# Fitting a nanobody to a helical plant protein

A surface that mixes oily and charged side chains poses a chemical problem: a binder must cover the nonpolar parts while offering partners to the polar groups it takes away from water. Our example is a largely helical site on a bifunctional inhibitor/plant lipid transfer protein/seed storage helical domain-containing protein from Saliceae. All structures and binding changes here are computed, not measured.

The target, possibly one domain of the protein: MARIVGFLILAISAQAMAKFDVDPHQCQVIFDNFPYCMDFLIGSNDWPSSQCCQRVYDFNALAEHGMGPRAICECIEIIIRTIPMKLRADRISDLPVRCNTHLSFPISEYMDCSSIN

The starting nanobody: QVQLQESGGGLVQAGGSLRLSCAASGHTSDIYEMGWFRQAPGKEREFVGAILWRLGEASYADSVKDRFTISRDNAKNTVYLEMNNLKPEDTAVYYCAAAVRHVKSISVPEEYDYWGQGTQVTVSS

The two are predicted to dock like this:
Amino acid sequence: MARIVGFLILAISAQAMAKFDVDPHQCQVIFDNFPYCMDFLIGSNDWPSSQCCQRVYDFNALAEHGMGPRAICECIEIIIRTIPMKLRADRISDLPVRCNTHLSFPISEYMDCSSIN
Amino acid sequence: QVQLQESGGGLVQAGGSLRLSCAASGHTSDIYEMGWFRQAPGKEREFVGAILWRLGEASYADSVKDRFTISRDNAKNTVYLEMNNLKPEDTAVYYCAAAVRHVKSISVPEEYDYWGQGTQVTVSS
Repeated sequence: MARIVGFLILAISAQAMAKFDVDPHQCQVIFDNFPYCMDFLIGSNDWPSSQCCQRVYDFNALAEHGMGPRAICECIEIIIRTIPMKLRADRISDLPVRCNTHLSFPISEYMDCSSIN
Repeated sequence: QVQLQESGGGLVQAGGSLRLSCAASGHTSDIYEMGWFRQAPGKEREFVGAILWRLGEASYADSVKDRFTISRDNAKNTVYLEMNNLKPEDTAVYYCAAAVRHVKSISVPEEYDYWGQGTQVTVSS
């Protein structure tokens, strides 16, 4: 499930990627791992899985001392623009609470990464 | 509990290459991050680089960033430090370390919960 999304996004044309500063190969780690949280974020499951919560911790670390928050934001925006499902704002707010953590990376119902450094 | 064992150290001439291994055993699913540190005689332990356990994404100290590579083999629970274009100032005991919690600063040794015993790297001129 999660890896099919990653492969489909990487097959997107160079024209679609021109909007973004991020190297699409940098997004592979996000494409492979963000979908573990999709069932919760779209409302299909009431609680994030343990694998989802582990990835939230990993993405926090990646934002803080790896790729940085803008690159992660652009990768998530690509996912959201490709998948015909909508993230719920209430689930985005609940995610850090339910995983007993915080968010160091941007995520919102409607992503606009142009203002993030 | 996590146990770490470094290997692969030795004597190498300047300009040469060496690959260190850090084998992890025990509760390895608890690991969030693995770090490499080094300590030369009479100096404090210096950060070399770190890798996210699950994601395999690595970060490096500026002094080694173009010469050293950290990688991970999931099947073997092992991380590697590949050192190229070695210089005499790279001479040190190299330690791997594991954090089983979120790491706020990857360059701070106190953020890491488990340590190996170290392996000596000596670079002759």

Residues are numbered sequentially along each chain, without an antibody numbering scheme. The nanobody reaches the target through its three binding loops, CDR1, CDR2 and CDR3. Each round makes one replacement in the best design so far.

## Round 1: Position 103

The binder bearing V to P at position 103 is predicted to engage the target more tightly than the starting design does. In CDR3, V103 only grazes target E64 and H65, and proline makes no lasting contact. Next door, binder H102 leaves target N60 to pack against and hydrogen-bond with target D58, while binder R54 loses its packing there. The benefit may therefore be indirect, through the loop's placement. P103 is carried forward.

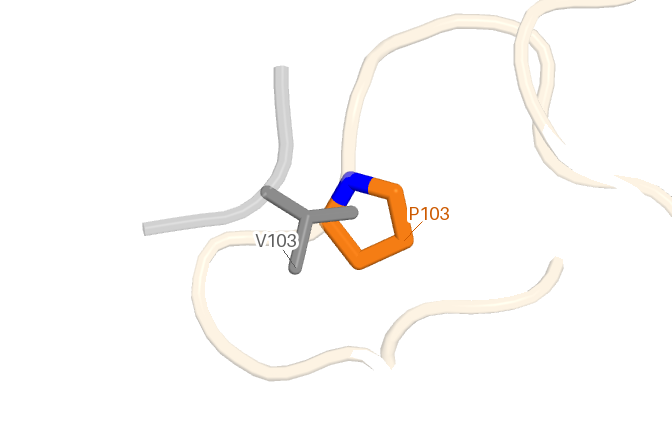
V to P at position 103, with the old side chain gray and the new one orange; target residues, blue in these close-ups, are too distant to appear. These views use one predicted model apiece and draw its polar contacts as dashes; the text goes by what most predictions agree on, which may be fewer bonds.

## Round 2: Position 55

Making the replacement L to V at position 55 should leave binding much weaker. L55, in CDR2, nestles against target V29, N33, D58, F59 and L62. Valine is one carbon shorter and may not span this partly oily patch, although the model cannot place the variant reliably. Leucine stays.

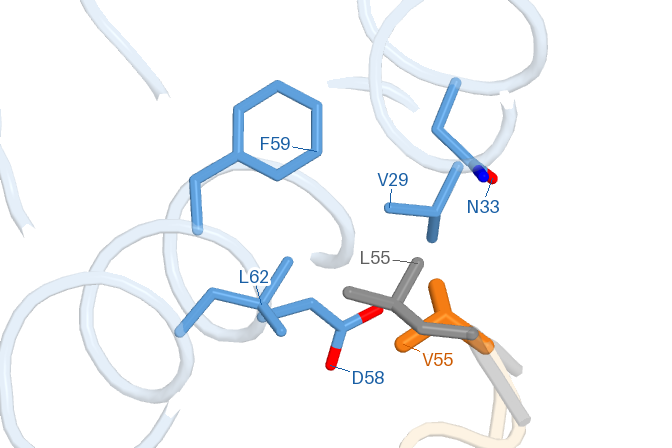
L to V at position 55, with target V29, N33, D58, F59 and L62.

## Round 3: Position 52

With L to K at position 52, the binder is predicted to grip the target far less tightly. L52, also in CDR2, rests against target L62. Lysine would bring a charge to this nonpolar contact, a plausible cost, but no trustworthy arrangement of the complex emerges. The replacement is dropped.

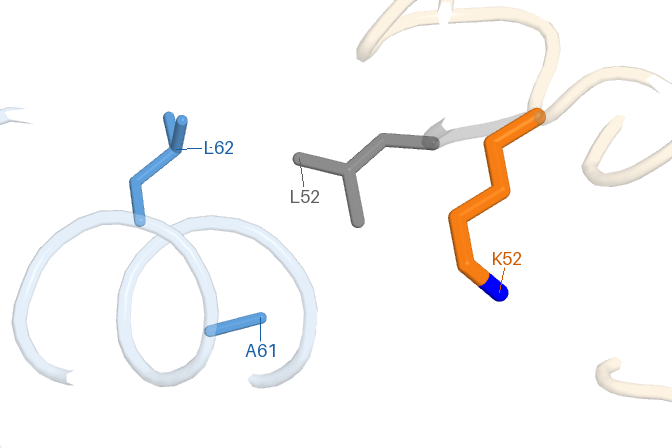
L to K at position 52, with target A61 and L62.

## Round 4: Position 54

The binder bearing R to Q at position 54 is predicted to engage the target much less tightly than the best design so far. R54, in CDR2, touches target Q54 and forms a salt bridge with target D58, despite the nearby positive charge of target R55. Glutamine hydrogen-bonds to target Q54 and lies against target R55, but cannot supply the salt bridge. Binder L55 also loses target N33 and F59, and binder H102 its hydrogen bond to target D58. The charge pair appears to be worth the neighbouring repulsion, and arginine is retained.

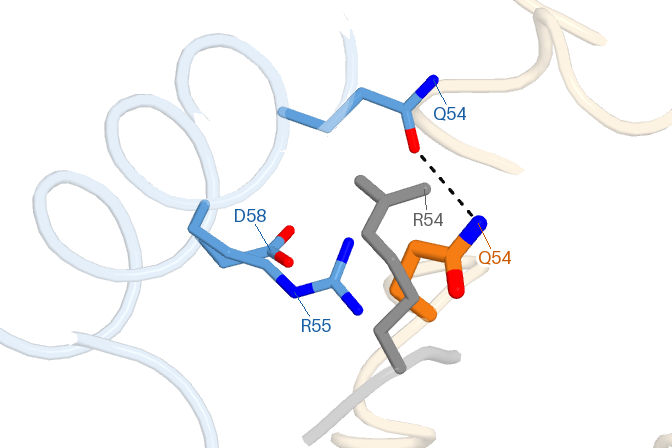
R to Q at position 54, with target Q54, R55 and D58.

## Round 5: Position 54

Introducing R to S at position 54 should make binding far weaker. Serine has neither the reach nor the charge that lets arginine pair with target D58. Its placement is too uncertain to read contacts from, but the result agrees with that for glutamine. R54 remains.

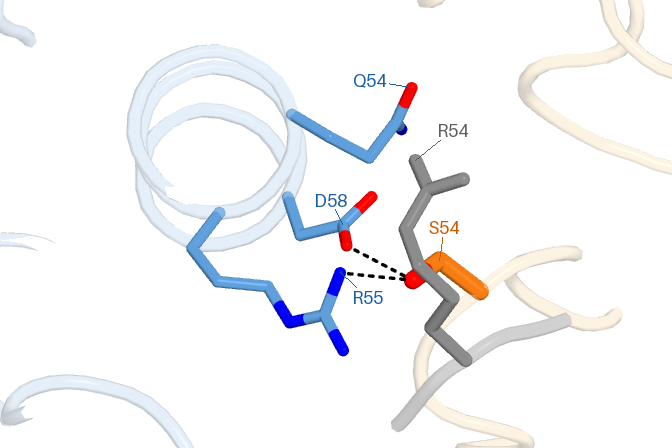
R to S at position 54, with target Q54, R55 and D58.

## Round 6: Position 57

The form with E to Y at position 57 grips the target more tightly in the model. In CDR2, glutamate lies against target L62, putting a charge beside a hydrocarbon side chain. Tyrosine keeps that contact and extends to target G66 and M67. A broad, neutral ring probably covers this surface at less cost in lost hydration. The binder keeps Y57.

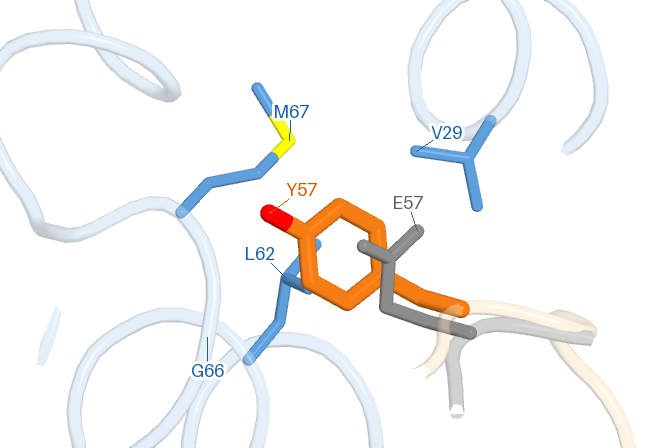
E to Y at position 57, with target V29, L62, G66 and M67.

## Round 7: Position 55

The binder bearing L to V at position 55, now alongside its new tyrosine, is predicted to engage the target less tightly than the best design so far. This time the contacts can be read: valine still meets target V29, N33 and D58, but no longer F59 or L62. Binder R54 and H102 gain hydrogen bonds to the target backbone, which apparently do not make up for losing two hydrophobic partners. Leucine is kept.

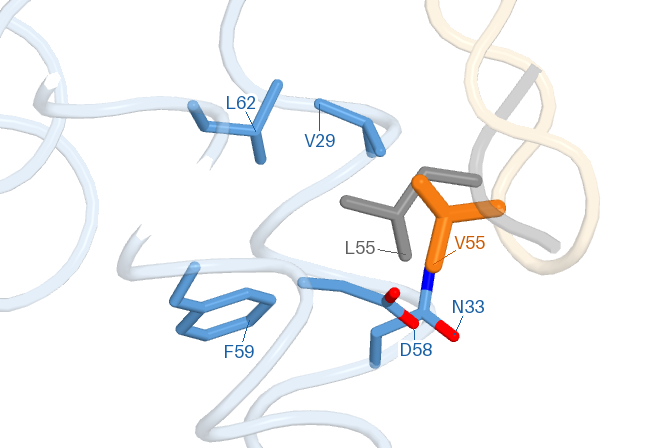
L to V at position 55 in the tyrosine-bearing binder, with target V29, N33, D58, F59 and L62.

## Round 8: Position 31

Making the replacement I to L at position 31 should leave binding about the same. Neither isomer holds a steady contact with the target from this CDR1 position, so moving a methyl branch has little to act on. I31 stays.

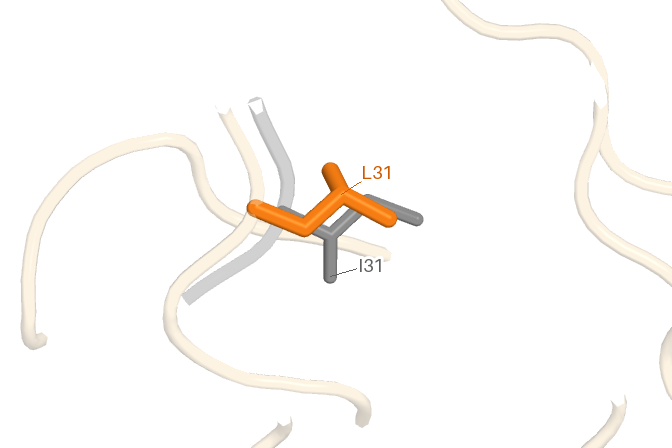
I to L at position 31, with no target residue near enough to draw.

## Round 9: Position 103

The form with P to I at position 103 is predicted to grip the target about as tightly as before. Both residues merely brush target H65. Binder H102 trades its contacts with target D58 for a hydrogen bond to target E64. Since isoleucine does about as well, neither proline's rigid ring nor that D58 bond looks essential, and the contacts leave valine's poorer showing unexplained. Proline remains.

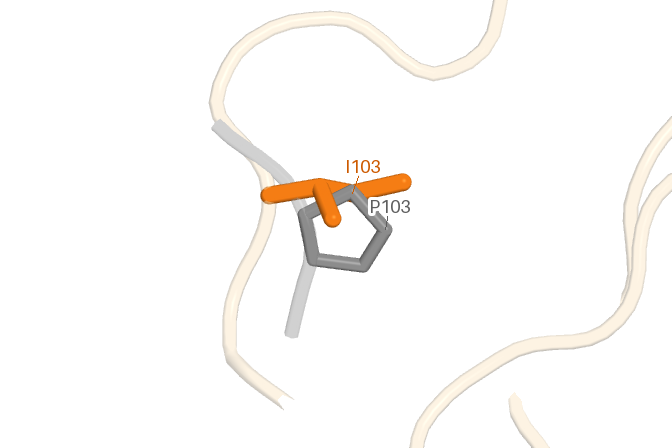
P to I at position 103, with no target residue near enough to draw.

## Round 10: Position 55

The binder bearing L to E at position 55 is expected to engage the target far less tightly than the best design so far. The model finds no dependable way to seat it. A carboxylate in leucine's place would face oily target V29, F59 and L62 as well as negative D58, so both burial and repulsion could count against it. The replacement is discarded.

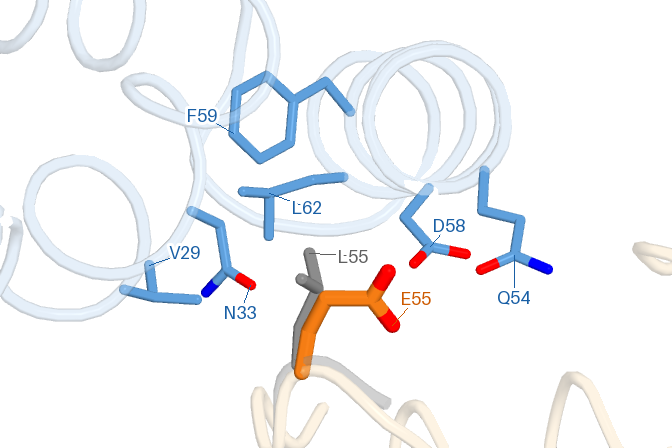
L to E at position 55, laid onto the earlier design's pose, with target V29, N33, Q54, D58, F59 and L62.

## Round 11: Position 57

Introducing Y to R at position 57 should make binding much weaker. Arginine still reaches target L62 and M67 but loses G66, and binder I106 comes away from target H65. Both charged residues tried here trail tyrosine, which suggests that this surface prefers a neutral ring to a long chain with a charged tip. Tyrosine stays.

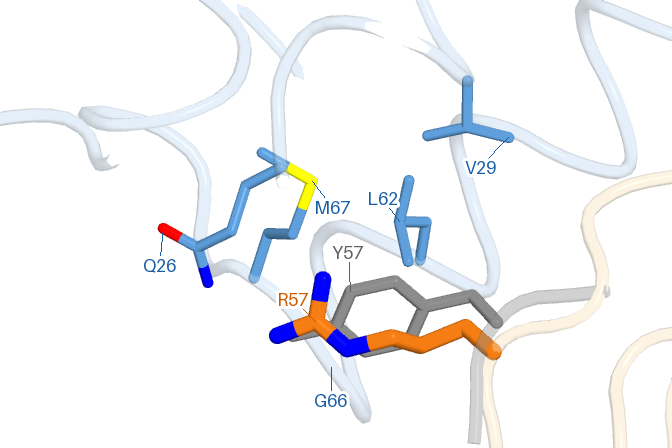
Y to R at position 57, with target Q26, V29, L62, G66 and M67.

## Round 12: Position 55

With L to G at position 55, the binder is predicted to grip the target far less tightly. Glycine removes the whole side chain that fills the patch around target V29, F59 and L62, and may loosen the loop too. The variant has no reliable modelled position, so this remains inference. L55 is retained.

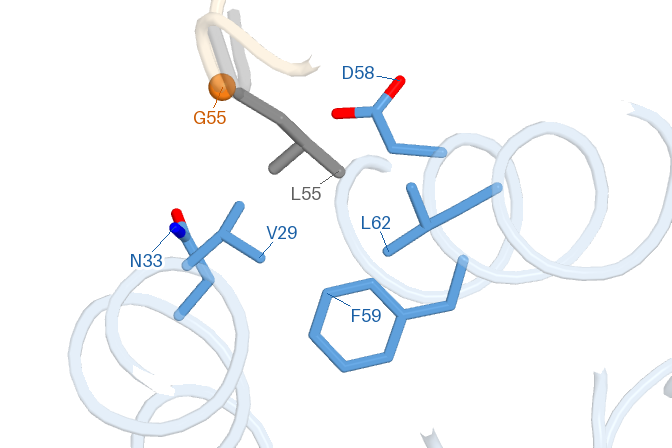
L to G at position 55, laid onto the earlier design's pose, with target V29, N33, D58, F59 and L62.

## Round 13: Position 52

The binder bearing L to N at position 52 is predicted to engage the target much less tightly than the best design so far. Asparagine touches target L62 just as leucine does, while binder Y32 loses its contact with target Y57. The two side chains are similar in size, so polarity is the likelier problem: an amide gives up water here and gains no hydrogen bond to the target. Leucine stays.

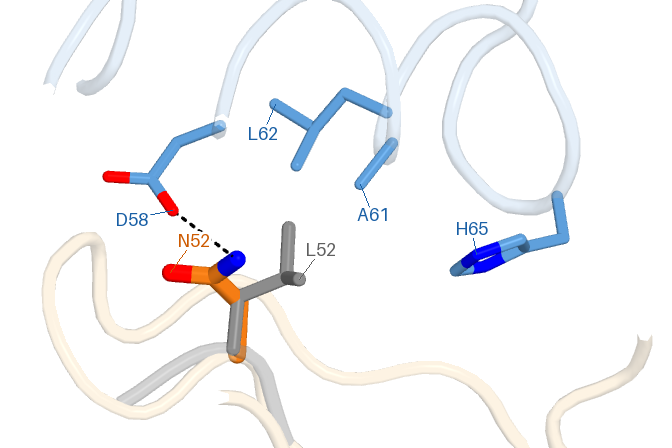
L to N at position 52, with target D58, A61, L62 and H65.

## Round 14: Position 33

Making the replacement E to A at position 33 should leave binding far weaker. E33, in CDR1, hydrogen-bonds to target H65 in the starting design, but by now has no steady contact, and alanine has none either. Binder Y32 and L52 pick up target A61, while binder H102 lets go of target D58. These shifts do not readily explain so large a loss. The replacement is dropped.

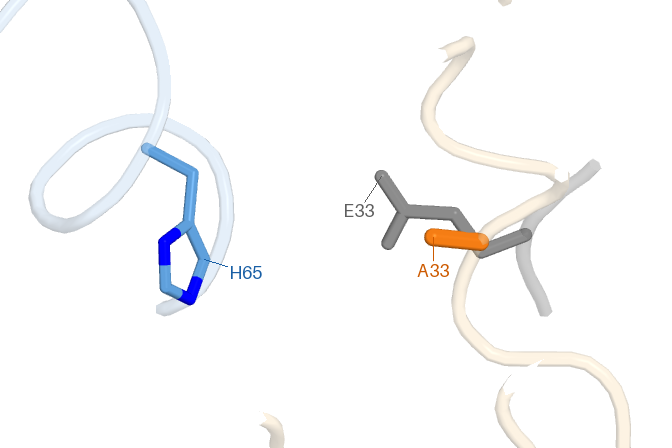
E to A at position 33, with target H65.

## Round 15: Position 33

The form with E to D at position 33 is predicted to grip the target more tightly. Aspartate makes the hydrogen bond to target H65 that glutamate no longer holds. Binder L52 also settles against H65, and binder Y57 gives up target G66 while gaining a hydrogen bond to target Q26. Taken with the alanine result, this suggests that an acid is useful here and that the shorter one is better placed. D33 is carried forward.

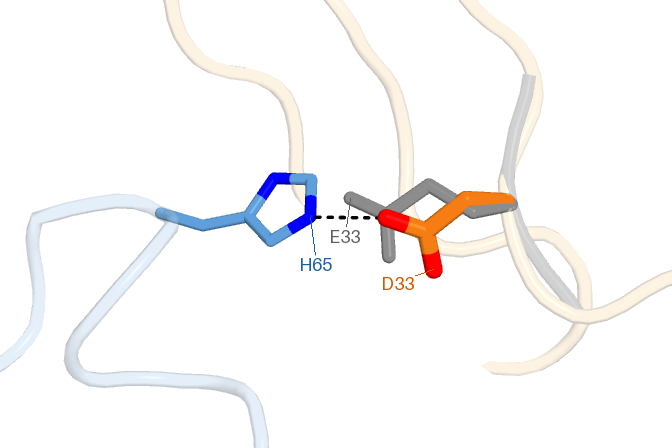
E to D at position 33, with target H65.

## Round 16: Position 59

The binder bearing S to V at position 59 is predicted to engage the target far less tightly than the best design so far. In CDR2, serine hydrogen-bonds to target H65. Valine touches target L62, H65 and G66 but has no hydroxyl, and the binder shifts on the target. Binder D33 loses its own bond to H65 and ends up near the like charge of target D58. The extra packing seems a poor exchange for these polar interactions, and serine is kept.

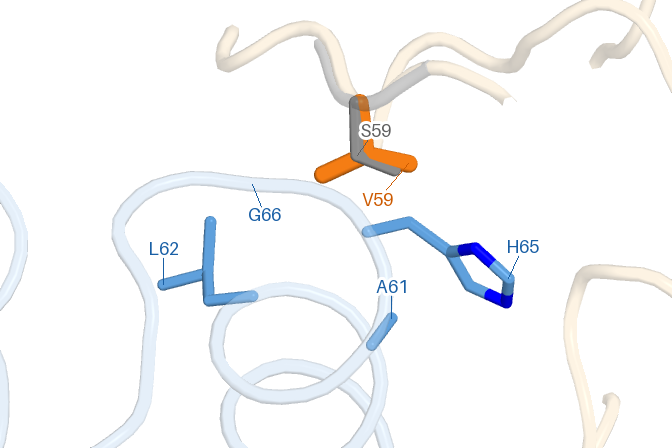
S to V at position 59, with the old binder laid onto the new pose and target A61, L62, H65 and G66 drawn.

## Round 17: Position 52

Introducing L to V at position 52 should make little difference to binding. Leucine lies against target L62 and H65, whereas valine meets target D58 and H65. Set beside lysine and asparagine, this suggests that nonpolar character matters more here than exact length. L52 remains.

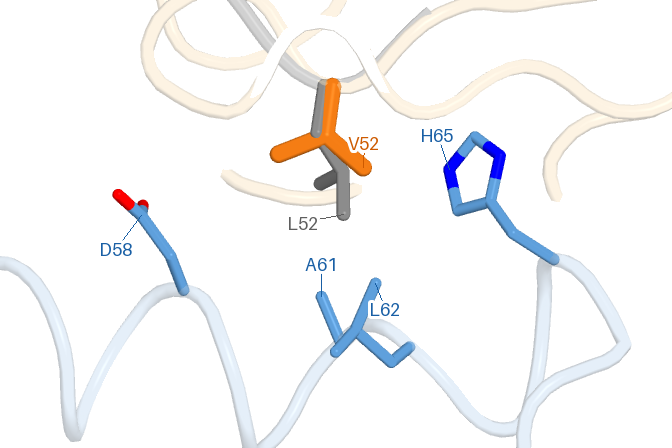
L to V at position 52, with target D58, A61, L62 and H65.

## What this target asks of a binder

The best design overall carries V to P at position 103, E to Y at position 57 and E to D at position 33. It is predicted to bind far more tightly than the starting nanobody, and its interface is modelled with confidence.

Its sequence: QVQLQESGGGLVQAGGSLRLSCAASGHTSDIYDMGWFRQAPGKEREFVGAILWRLGYASYADSVKDRFTISRDNAKNTVYLEMNNLKPEDTAVYYCAAAVRHPKSISVPEEYDYWGQGTQVTVSS

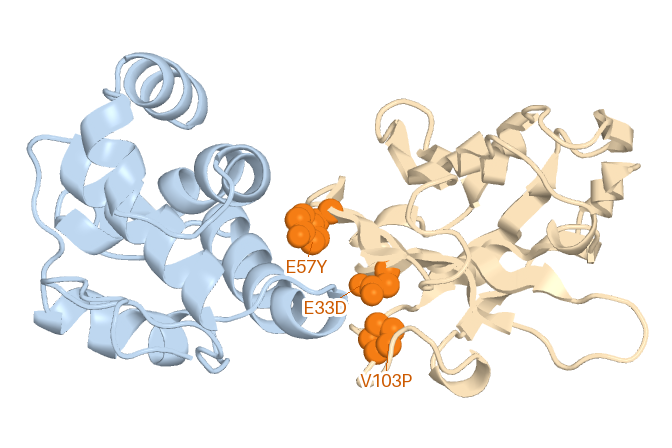
The whole final complex, with the target pale blue, the binder pale orange and the side chains that differ from the start as orange spheres.

The predictions favor an interface carried mainly by CDR2. Binder position 55 wants leucine's reach into the patch around target V29, F59 and L62. Position 52 accepts nonpolar leucine or valine, and position 57 favors tyrosine, its ring across target L62 and M67 and its hydroxyl available to target Q26.

Around this packing, the model favors arginine at binder position 54 to pair with target D58, and aspartate at 33 with serine at 59 to hydrogen-bond to target H65. In CDR3, H102 meets target Y57, D58 and A61, and I106 meets target E64 and H65, though neither is tested by replacement. Positions 31 and 103 tolerate some change, with proline or isoleucine preferred at 103.

The predictions argue against shortening or charging binder position 55, placing a polar group at 52 or a charge at 57, removing the positive charge at 54 or the acid at 33, and trading the hydroxyl at 59 for hydrophobic bulk.